# Fitting a Nanobody to a Ferredoxin Domain

How do you grip a surface made mostly of loops, where small nonpolar side chains lie among aromatic rings, exposed backbone and flexible positive charges? Covering the greasy parts releases water, but any polar group buried along the way needs a new partner. That is the problem posed by this site on a 2Fe-2S ferredoxin-type domain-containing protein from Actinomycetes.

Target sequence: MRVEPLGVTIEVSPGETLIEAAWREGFDWPTVCYGQAQCAVCHVRVLDGVENLAPPESEEGDAIRTLLGARAGRLGEIRLACRLEVTGGAVVEKRGVRRS

Starting nanobody sequence: QVQLVESGGGLVQAGGSLRLSCAASGFTYDNLPMGWYRQAPGKQRELVAAIDYDDETLYADFVEGRFTISRGNAKNTVYLQMNSLSVEDTAVYYCATVYFDPYGLPEQYWGQGTQVTVSS

Predicted starting complex, target first:
């Protein structure tokens, strides 16, 4: 998984979410709800490789629609990093990600 | 370390307004994501609103356009403007964040809470 604009690669293990992998590798990934899919602060825009992402379950989809509203449709493919599992190469955009 | 202090709670008549403040200190970077939660007696704590590093805002369904989260000019302060209050909004309101300790795992921090009571 490549993360822009920071320009880093994060290895997401099977069964691990993107936010868990980021924290394990020492990146500060923004959240308020601590990965509970309740705040959508962790959300990303998928720039490439959507076919290599596990499809969102209803909890994730509902949170995106509720908390981001019409913006979700305008920004392209939106996922929550706290629910995003990866099966291959992909590129996401998340501003505010920092190396600890 | 991050410390969060809420203020601005009180008693207000239904239909009235309050502005809550959260002062955050001890963080080492700008634009810490911040959230407001509330907890009514006998209920679980629930998210009210959140503001991200770039001032993007997120709201729970029950807010229905009545509340606004914002940052102050000093980036270590967040507000919750609450309008059209009803008795169902009576709760202790908490601000919260997740802080990233350079030596450890991220941890969630809470303020001590401020009471909001809406009378009919």
């Amino acid at each position: 998984m490549r993360v822009e604009p920071l320009g880093v690669t994060i290895e997401v293990s099977p069964g691990e979410t993107l936010i868990e992998a980021a924290w394990r590798e020492g990146f500060d990934w923004p959240t308020v709800c601590y990965g509970q899919a309740q705040c959508a602060v962790c959300h990303v825009r998928v720039l490439d490789g959507v076919e290599n992402l596990a499809p969102p379950e209803s909890e994730e989809g509902d949170a995106i629609r509720t908390l981001l509203g019409a913006r979700a449709g305008r920004l392209g493919e939106i996922r929550l990093a706290c629910r995003l599992e990866v099966t291959g190469g992909a590129v996401v955009e998340k501003r505010g990600v920092r190396r600890s | 370390q991050v410390q969060l202090v809420e203020s601005g709670g009180g008693l207000v008549q239904a239909g009235g307004s309050l502005r809550l403040s959260c002062a955050a200190s001890g963080f080492t970077y700008d634009n810490l994501p911040m959230g407001w939660y509330r907890q009514a007696p006998g209920k679980q704590r629930e998210l009210v609103a959140a503001i991200d590093y770039d001032d993007e805002t997120l709201y729970a369904d029950f807010v229905e356009g009545r509340f606004t989260i914002s940052r102050g000019n000093a980036k270590n302060t967040v507000y919750l403007q609450m309008n059209s209050l009803s008795v169902e909004d009576t709760a202790v309101y908490y601000c919260a964040t997740v802080y990233f300790d350079p030596y450890g795992l991220p941890e969630q921090y809470w303020g001590q809470g401020t009471q909001v009571t809406v009378s009919s």

Every structure and outcome here comes from a structural model, so treat each as a plausible prediction that no experiment has checked. Each trial is compared with the current lead, initially the starting nanobody. Target residues are identified as such, and all others belong to the nanobody's framework or its binding loops, CDR1 to CDR3.

## Tyr29Glu/Leu58Asp

What happens when acids replace a ring in CDR1 and a leucine in CDR2? The pair is predicted to diminish binding sharply. In the current lead, Tyr29 rests against target Arg98, and Leu58 covers a nonpolar patch of target Ala40, Val41, Leu67 and Leu68. The variant cannot be placed reliably. Burying a charge on that patch is probably costly, though either mutation could contribute.

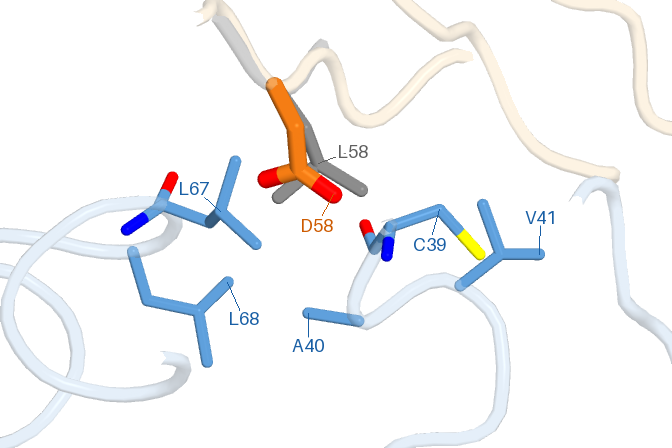
Leu58Asp is overlaid on the current lead's pose near target Ala40, Val41, Leu67 and Leu68, with the old side chain gray, the new one orange and target residues blue. In every panel, a dashed line is a polar contact in that particular model; the text counts only contacts that most of the models share.

## Pro33Tyr

How does a large ring fare at position 33 of CDR1? Pro33Tyr is predicted to diminish binding greatly. The compact proline lies against target Pro30 and Val41, whereas the tyrosine variant has no dependable bound arrangement. The likely reason is lack of room.

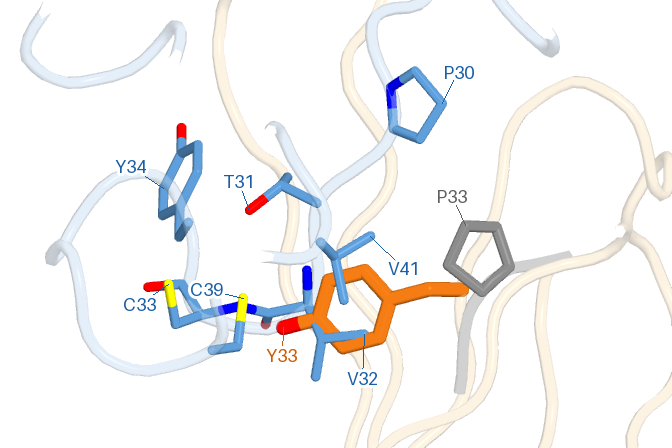
Pro33Tyr is superimposed on the current lead's pose beside target Pro30, Val32 and Val41.

## Glu56Lys/Val98His

What if a charge is reversed in CDR2 while CDR3 receives a histidine? Predicted binding diminishes steeply. Glu56 forms a salt bridge with target Arg71 and a hydrogen bond with target His43, while Val98 nestles against target Thr31, Val32 and Tyr34. The new contacts are uncertain, but lysine may repel the arginine, and histidine may be too bulky or polar for valine's place.

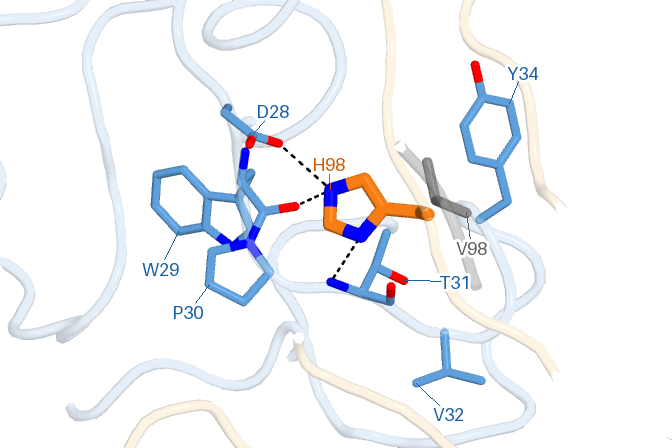
Val98His is shown with target Thr31, Val32 and Tyr34.

## Asp30Glu/Tyr59Ala

Does it matter if a CDR1 acid grows longer and CDR2 loses a ring? Binding is predicted to stay about the same, and the current lead is kept. Asp30 only grazes target Arg98, and Glu30 finds no lasting partner. Position 59 brushes target Thr66 and Leu67 with either side chain. Although Asp52 loses contact with target Val41, both mutated side chains seem peripheral.

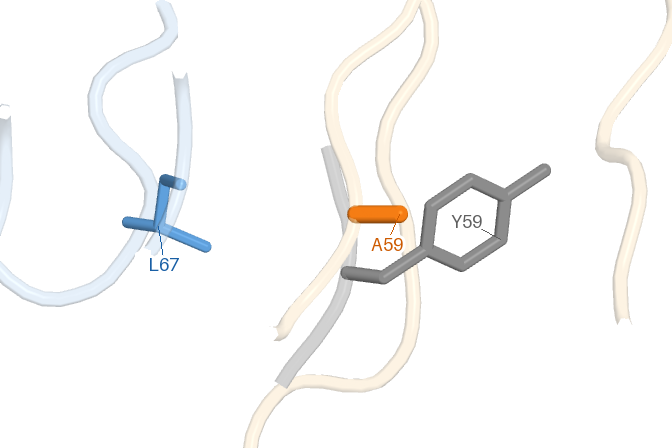
Tyr59Ala appears beside target Leu67.

## Ala96Tyr/Phe100Val

Can CDR3 gain a ring at one position and give one up at another? These mutations are predicted to diminish binding severely. Ala96 just reaches target Val32, and Phe100 lies against target Trp23 and Asp28. With no trustworthy structure for the variant, crowding at 96 and lost aromatic contact at 100 both remain plausible causes.

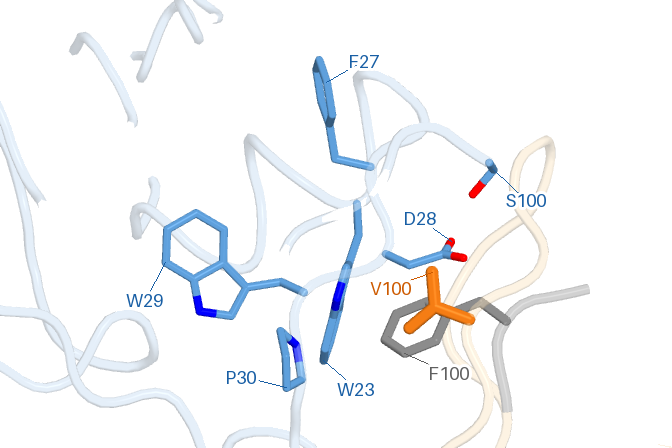
Phe100Val is laid onto the current lead's pose near target Trp23, Asp28 and Trp29.

## Leu58Gln/Tyr59Phe

What comes of adding an amide at 58 and removing the hydroxyl next door? The model predicts diminished binding. Leu58's fit on the nonpolar patch and Tyr59's faint contacts give way to an uncertain arrangement. Since position 59 tolerates alanine in an earlier trial, suspicion falls on the polar glutamine, though it is not tested alone.

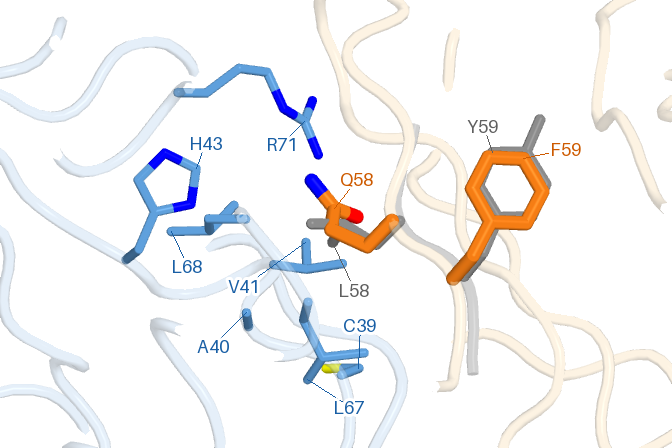
Leu58Gln/Tyr59Phe is shown with target Ala40, Val41, Leu67 and Leu68.

## Leu58Val/Val98Gln

How about a shorter hydrocarbon at 58 with an amide at 98? Together they are predicted to diminish binding strongly. Both original residues meet nonpolar target groups, and the variant has no well-defined placement. Valine may fall short of target Leu67 and Leu68, or glutamine may bury an unpaired amide beside target Val32.

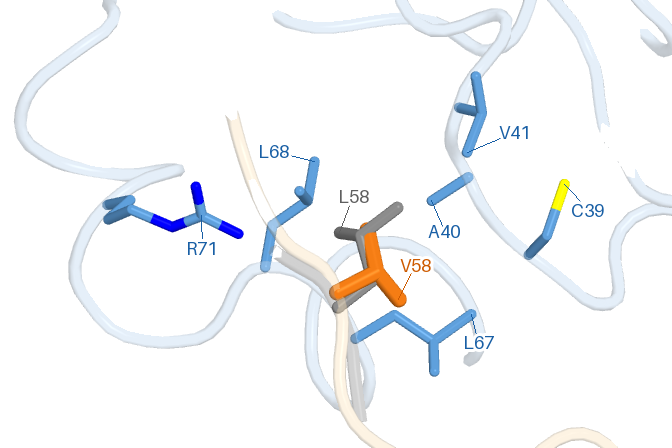
Leu58Val is drawn near target Ala40, Val41, Leu67 and Leu68.

## Pro33Ala

What does a lone methyl group do at position 33? Pro33Ala is predicted to boost binding, and the variant becomes the current lead. Where proline presses on target Pro30 and Val41, alanine only skims target Thr31, Val32 and Val41. Asp52 loses contact with target Val41, but Tyr53 gains a hydrogen bond to the backbone of target Gly96. Perhaps a smaller, less constrained residue lets the neighboring loop settle more comfortably.

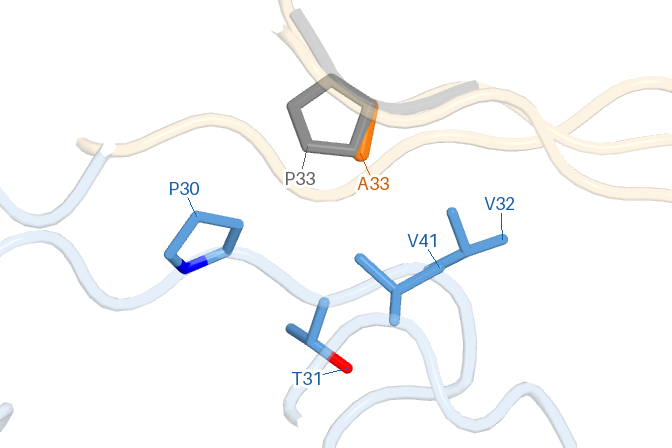
Pro33Ala is shown among target Pro30, Thr31, Val32 and Val41.

## Met34Ile

Are methionine and isoleucine interchangeable in CDR1? Met34Ile is predicted to diminish binding. Either residue scarcely reaches target Val32, so the differences lie elsewhere. Tyr53 loses its contact with target Arg95 and its hydrogen bond to target Gly96, meeting target Arg98 instead. Leu47 picks up target Leu67, and Asp54 target Arg95. Branching near the backbone may shift the loops into a less favorable fit.

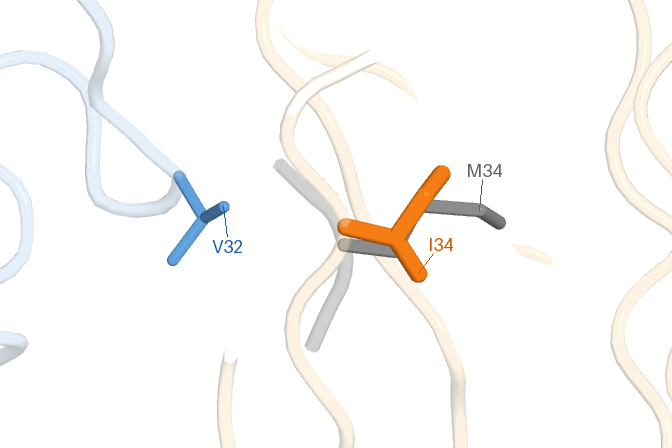
Met34Ile appears with target Val32.

## Asn31Asp

What follows when a CDR1 amide becomes an acid of similar shape? With Asn31Asp, predicted binding diminishes drastically. Asn31 has no persistent target partner, and the variant cannot be positioned with confidence. The contacts do not explain this result.

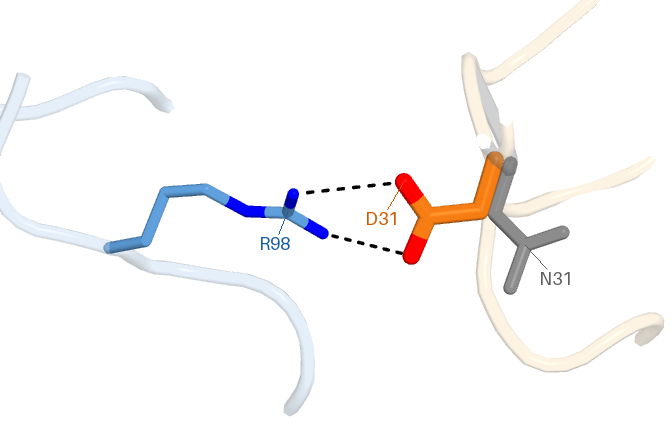
Asn31Asp is drawn with target Arg98.

## Val98Tyr/Phe100Trp

How do larger aromatic side chains suit CDR3? This pair is predicted to diminish binding heavily. Val98 fits against target Thr31, Val32 and Tyr34, and Phe100 now spans target Trp23, Asp28 and Trp29. The variant yields no reliable complex, possibly because one or both rings overfill the space.

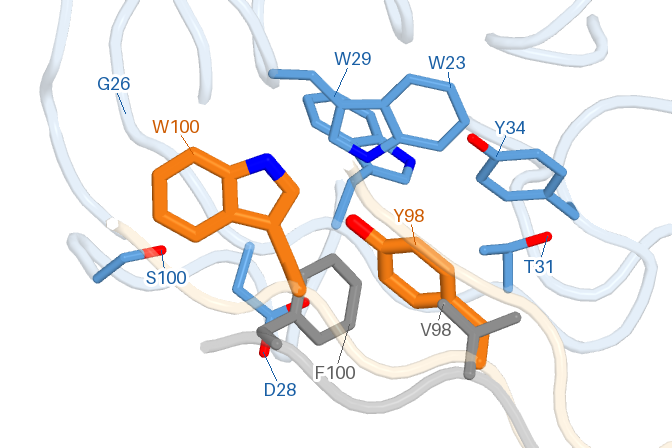
Val98Tyr/Phe100Trp is shown with target Trp23, Asp28, Trp29, Thr31 and Tyr34.

## Val98Leu/Pro106Phe

And if the added CDR3 bulk is pure hydrocarbon? Binding is predicted to diminish by a wide margin. Pro106 sits against target Trp23 and Tyr34, its backbone hydrogen bonding to the latter, which Val98 also touches. The new geometry is unresolved. Leucine may crowd this corner, or losing proline may loosen the loop's shape.

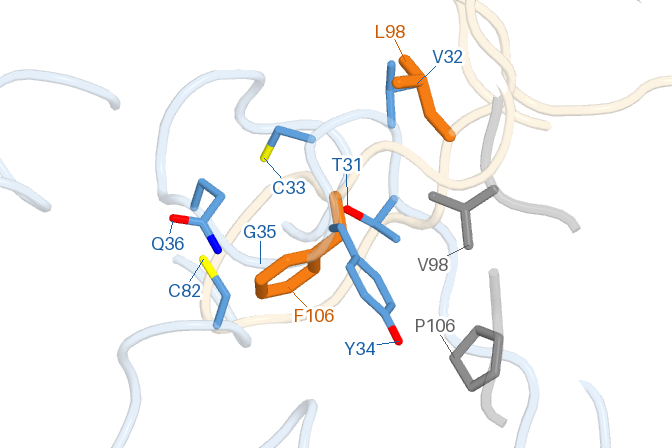
Val98Leu/Pro106Phe is overlaid on the current lead's pose near target Thr31, Val32 and Tyr34.

## Tyr29Phe/Leu58Ile

What is the effect of removing a hydroxyl at 29 and moving a methyl branch at 58? The combination is predicted to boost binding greatly, and both mutations join the current lead. Phe29 gives up tyrosine's steady contact with target Arg98. Ile58 keeps leucine's partners, target Ala40, Val41, Leu67 and Leu68, while Ala33 settles against target Val41. Isoleucine may match the patch more closely, but this trial cannot divide the credit.

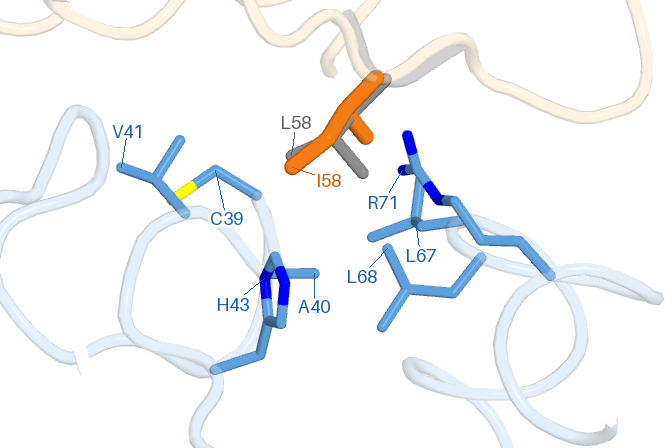
Leu58Ile is shown against target Ala40, Val41, Leu67 and Leu68.

## Ile58Ala/Phe100Tyr

Where does trimming 58 while adding a hydroxyl at 100 leave the design? Its predicted binding is sharply diminished. Ala58 retains only target Leu67 from the patch. Tyr100 keeps phenylalanine's partners and adds hydrogen bonds to target Trp23 and the backbone of target Trp29. Asp52 regains target Val41, and Tyr59 bonds to target Leu67, backbone to backbone. Lost nonpolar contact plausibly outweighs these gains, since new hydrogen bonds often just replace bonds to water.

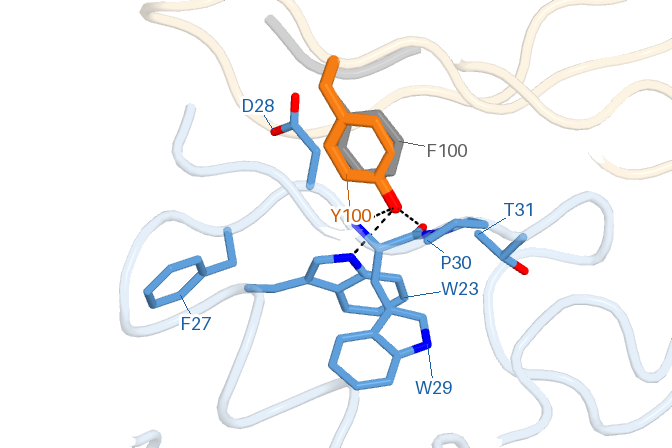
Phe100Tyr appears beside target Trp23, Asp28 and Trp29.

## Ile58Leu

What if leucine returns to 58 while Phe29 stays? Ile58Leu is predicted to diminish binding. Both isomers touch target Ala40, Val41, Leu67 and Leu68, so their partners alone cannot explain the difference. This single mutation does isolate an advantage for isoleucine, perhaps from its shape or its branch close to the backbone.

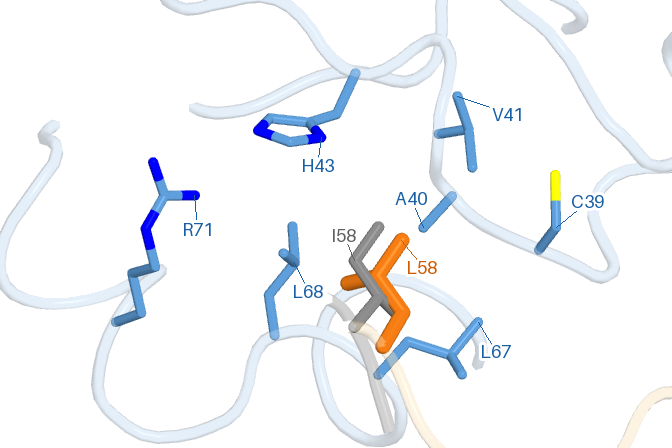
Ile58Leu is drawn with target Ala40, Val41, Leu67 and Leu68.

## Glu56Arg/Ile58Asn

How does CDR2 respond to an arginine and a small amide? These mutations are predicted to diminish binding severely. Glu56 pairs with target Arg71 and Ile58 covers the nonpolar patch, but the variant has no convincing placement. Charge repulsion and a polar group facing hydrocarbon are both reasonable suspects.

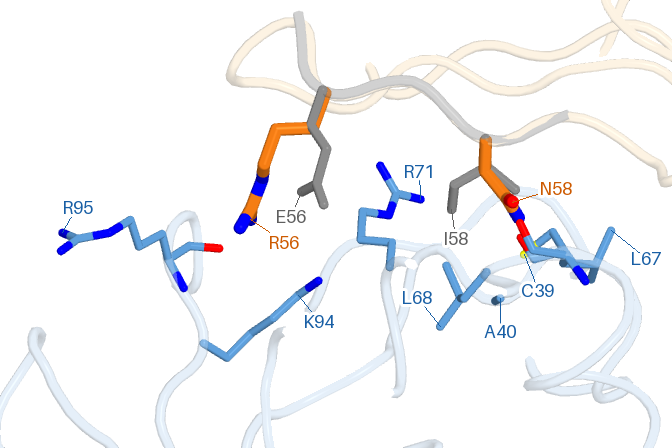
Glu56Arg/Ile58Asn is superimposed on the current lead's pose near target Ala40, Leu67, Leu68 and Arg71.

## Tyr53Trp/Glu56Asp

What about a broader ring and a shorter acid in CDR2? The pair is predicted to boost binding and is carried forward. Tyr53 lies against target Arg95 and Gly96, whereas Trp53 spreads across target Asp28, Trp29, Pro30, Gly96 and Arg98, keeping the hydrogen bond to the glycine's backbone. Asp56 preserves the salt bridge with target Arg71. Asp54 gains a hydrogen bond to the backbone of target Gly96, while Ala33 eases off target Val41. The wider aromatic surface is a plausible cause, although neither mutation is tested alone.

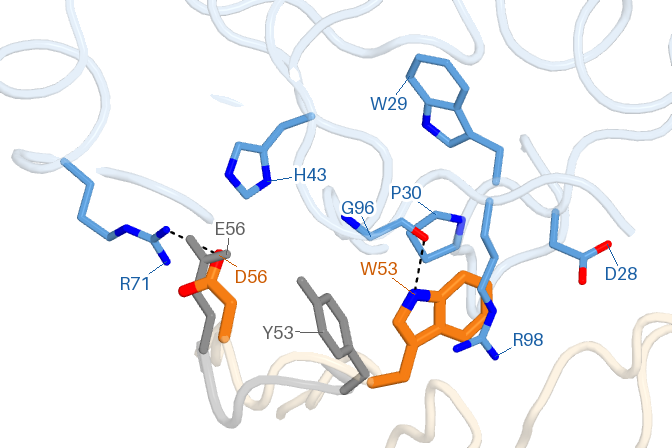
Tyr53Trp/Glu56Asp is shown with target Asp28, Trp29, Pro30, Arg71, Gly96 and Arg98.

## What does this target want from a binder?

The best design of the series carries Tyr29Phe/Pro33Ala/Tyr53Trp/Glu56Asp/Leu58Ile. Together these mutations are predicted to boost binding greatly over the start, with a confidently modelled interface.

Final sequence: QVQLVESGGGLVQAGGSLRLSCAASGFTFDNLAMGWYRQAPGKQRELVAAIDWDDDTIYADFVEGRFTISRGNAKNTVYLQMNSLSVEDTAVYYCATVYFDPYGLPEQYWGQGTQVTVSS

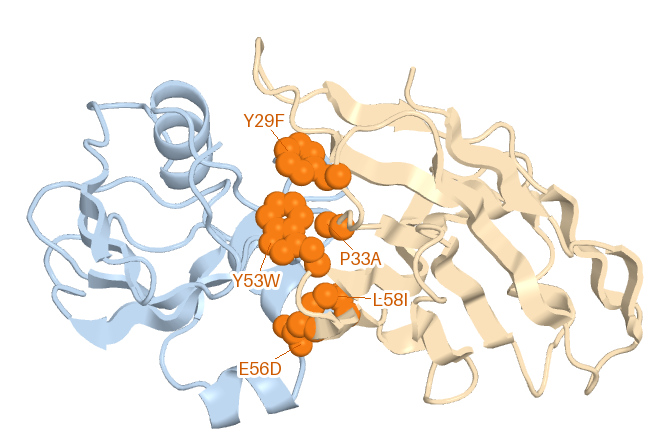
The whole final complex is shown with the target pale blue, the nanobody pale orange and side chains that differ from the start as orange spheres.

In CDR2, the predictions favor isoleucine at 58 against target Ala40, Val41 and Leu67, along with a broad aromatic ring at 53 reaching target Pro30 and Gly96 and an acid at 56 facing target Arg71. In CDR1, they favor a small residue at 33 and keeping Asn31 and Met34.

In CDR3, they favor compact Val98 against target Thr31, Val32 and Tyr34, aromatic Phe100 beside target Trp23, and rigid Pro106 against target Tyr34, with Gln108 hydrogen bonding to the backbone of target Val32. Framework residues Tyr37, Leu47 and Asp61 meet target Val32, Cys39 and Thr66, respectively, though these, like Gln108, are never varied.

The predictions disfavor a large ring at 33 and an acid at 31. On the less certain evidence of paired mutations, they also argue against polar or shortened side chains at 58, positive charge at 56, and extra bulk or polarity at 98.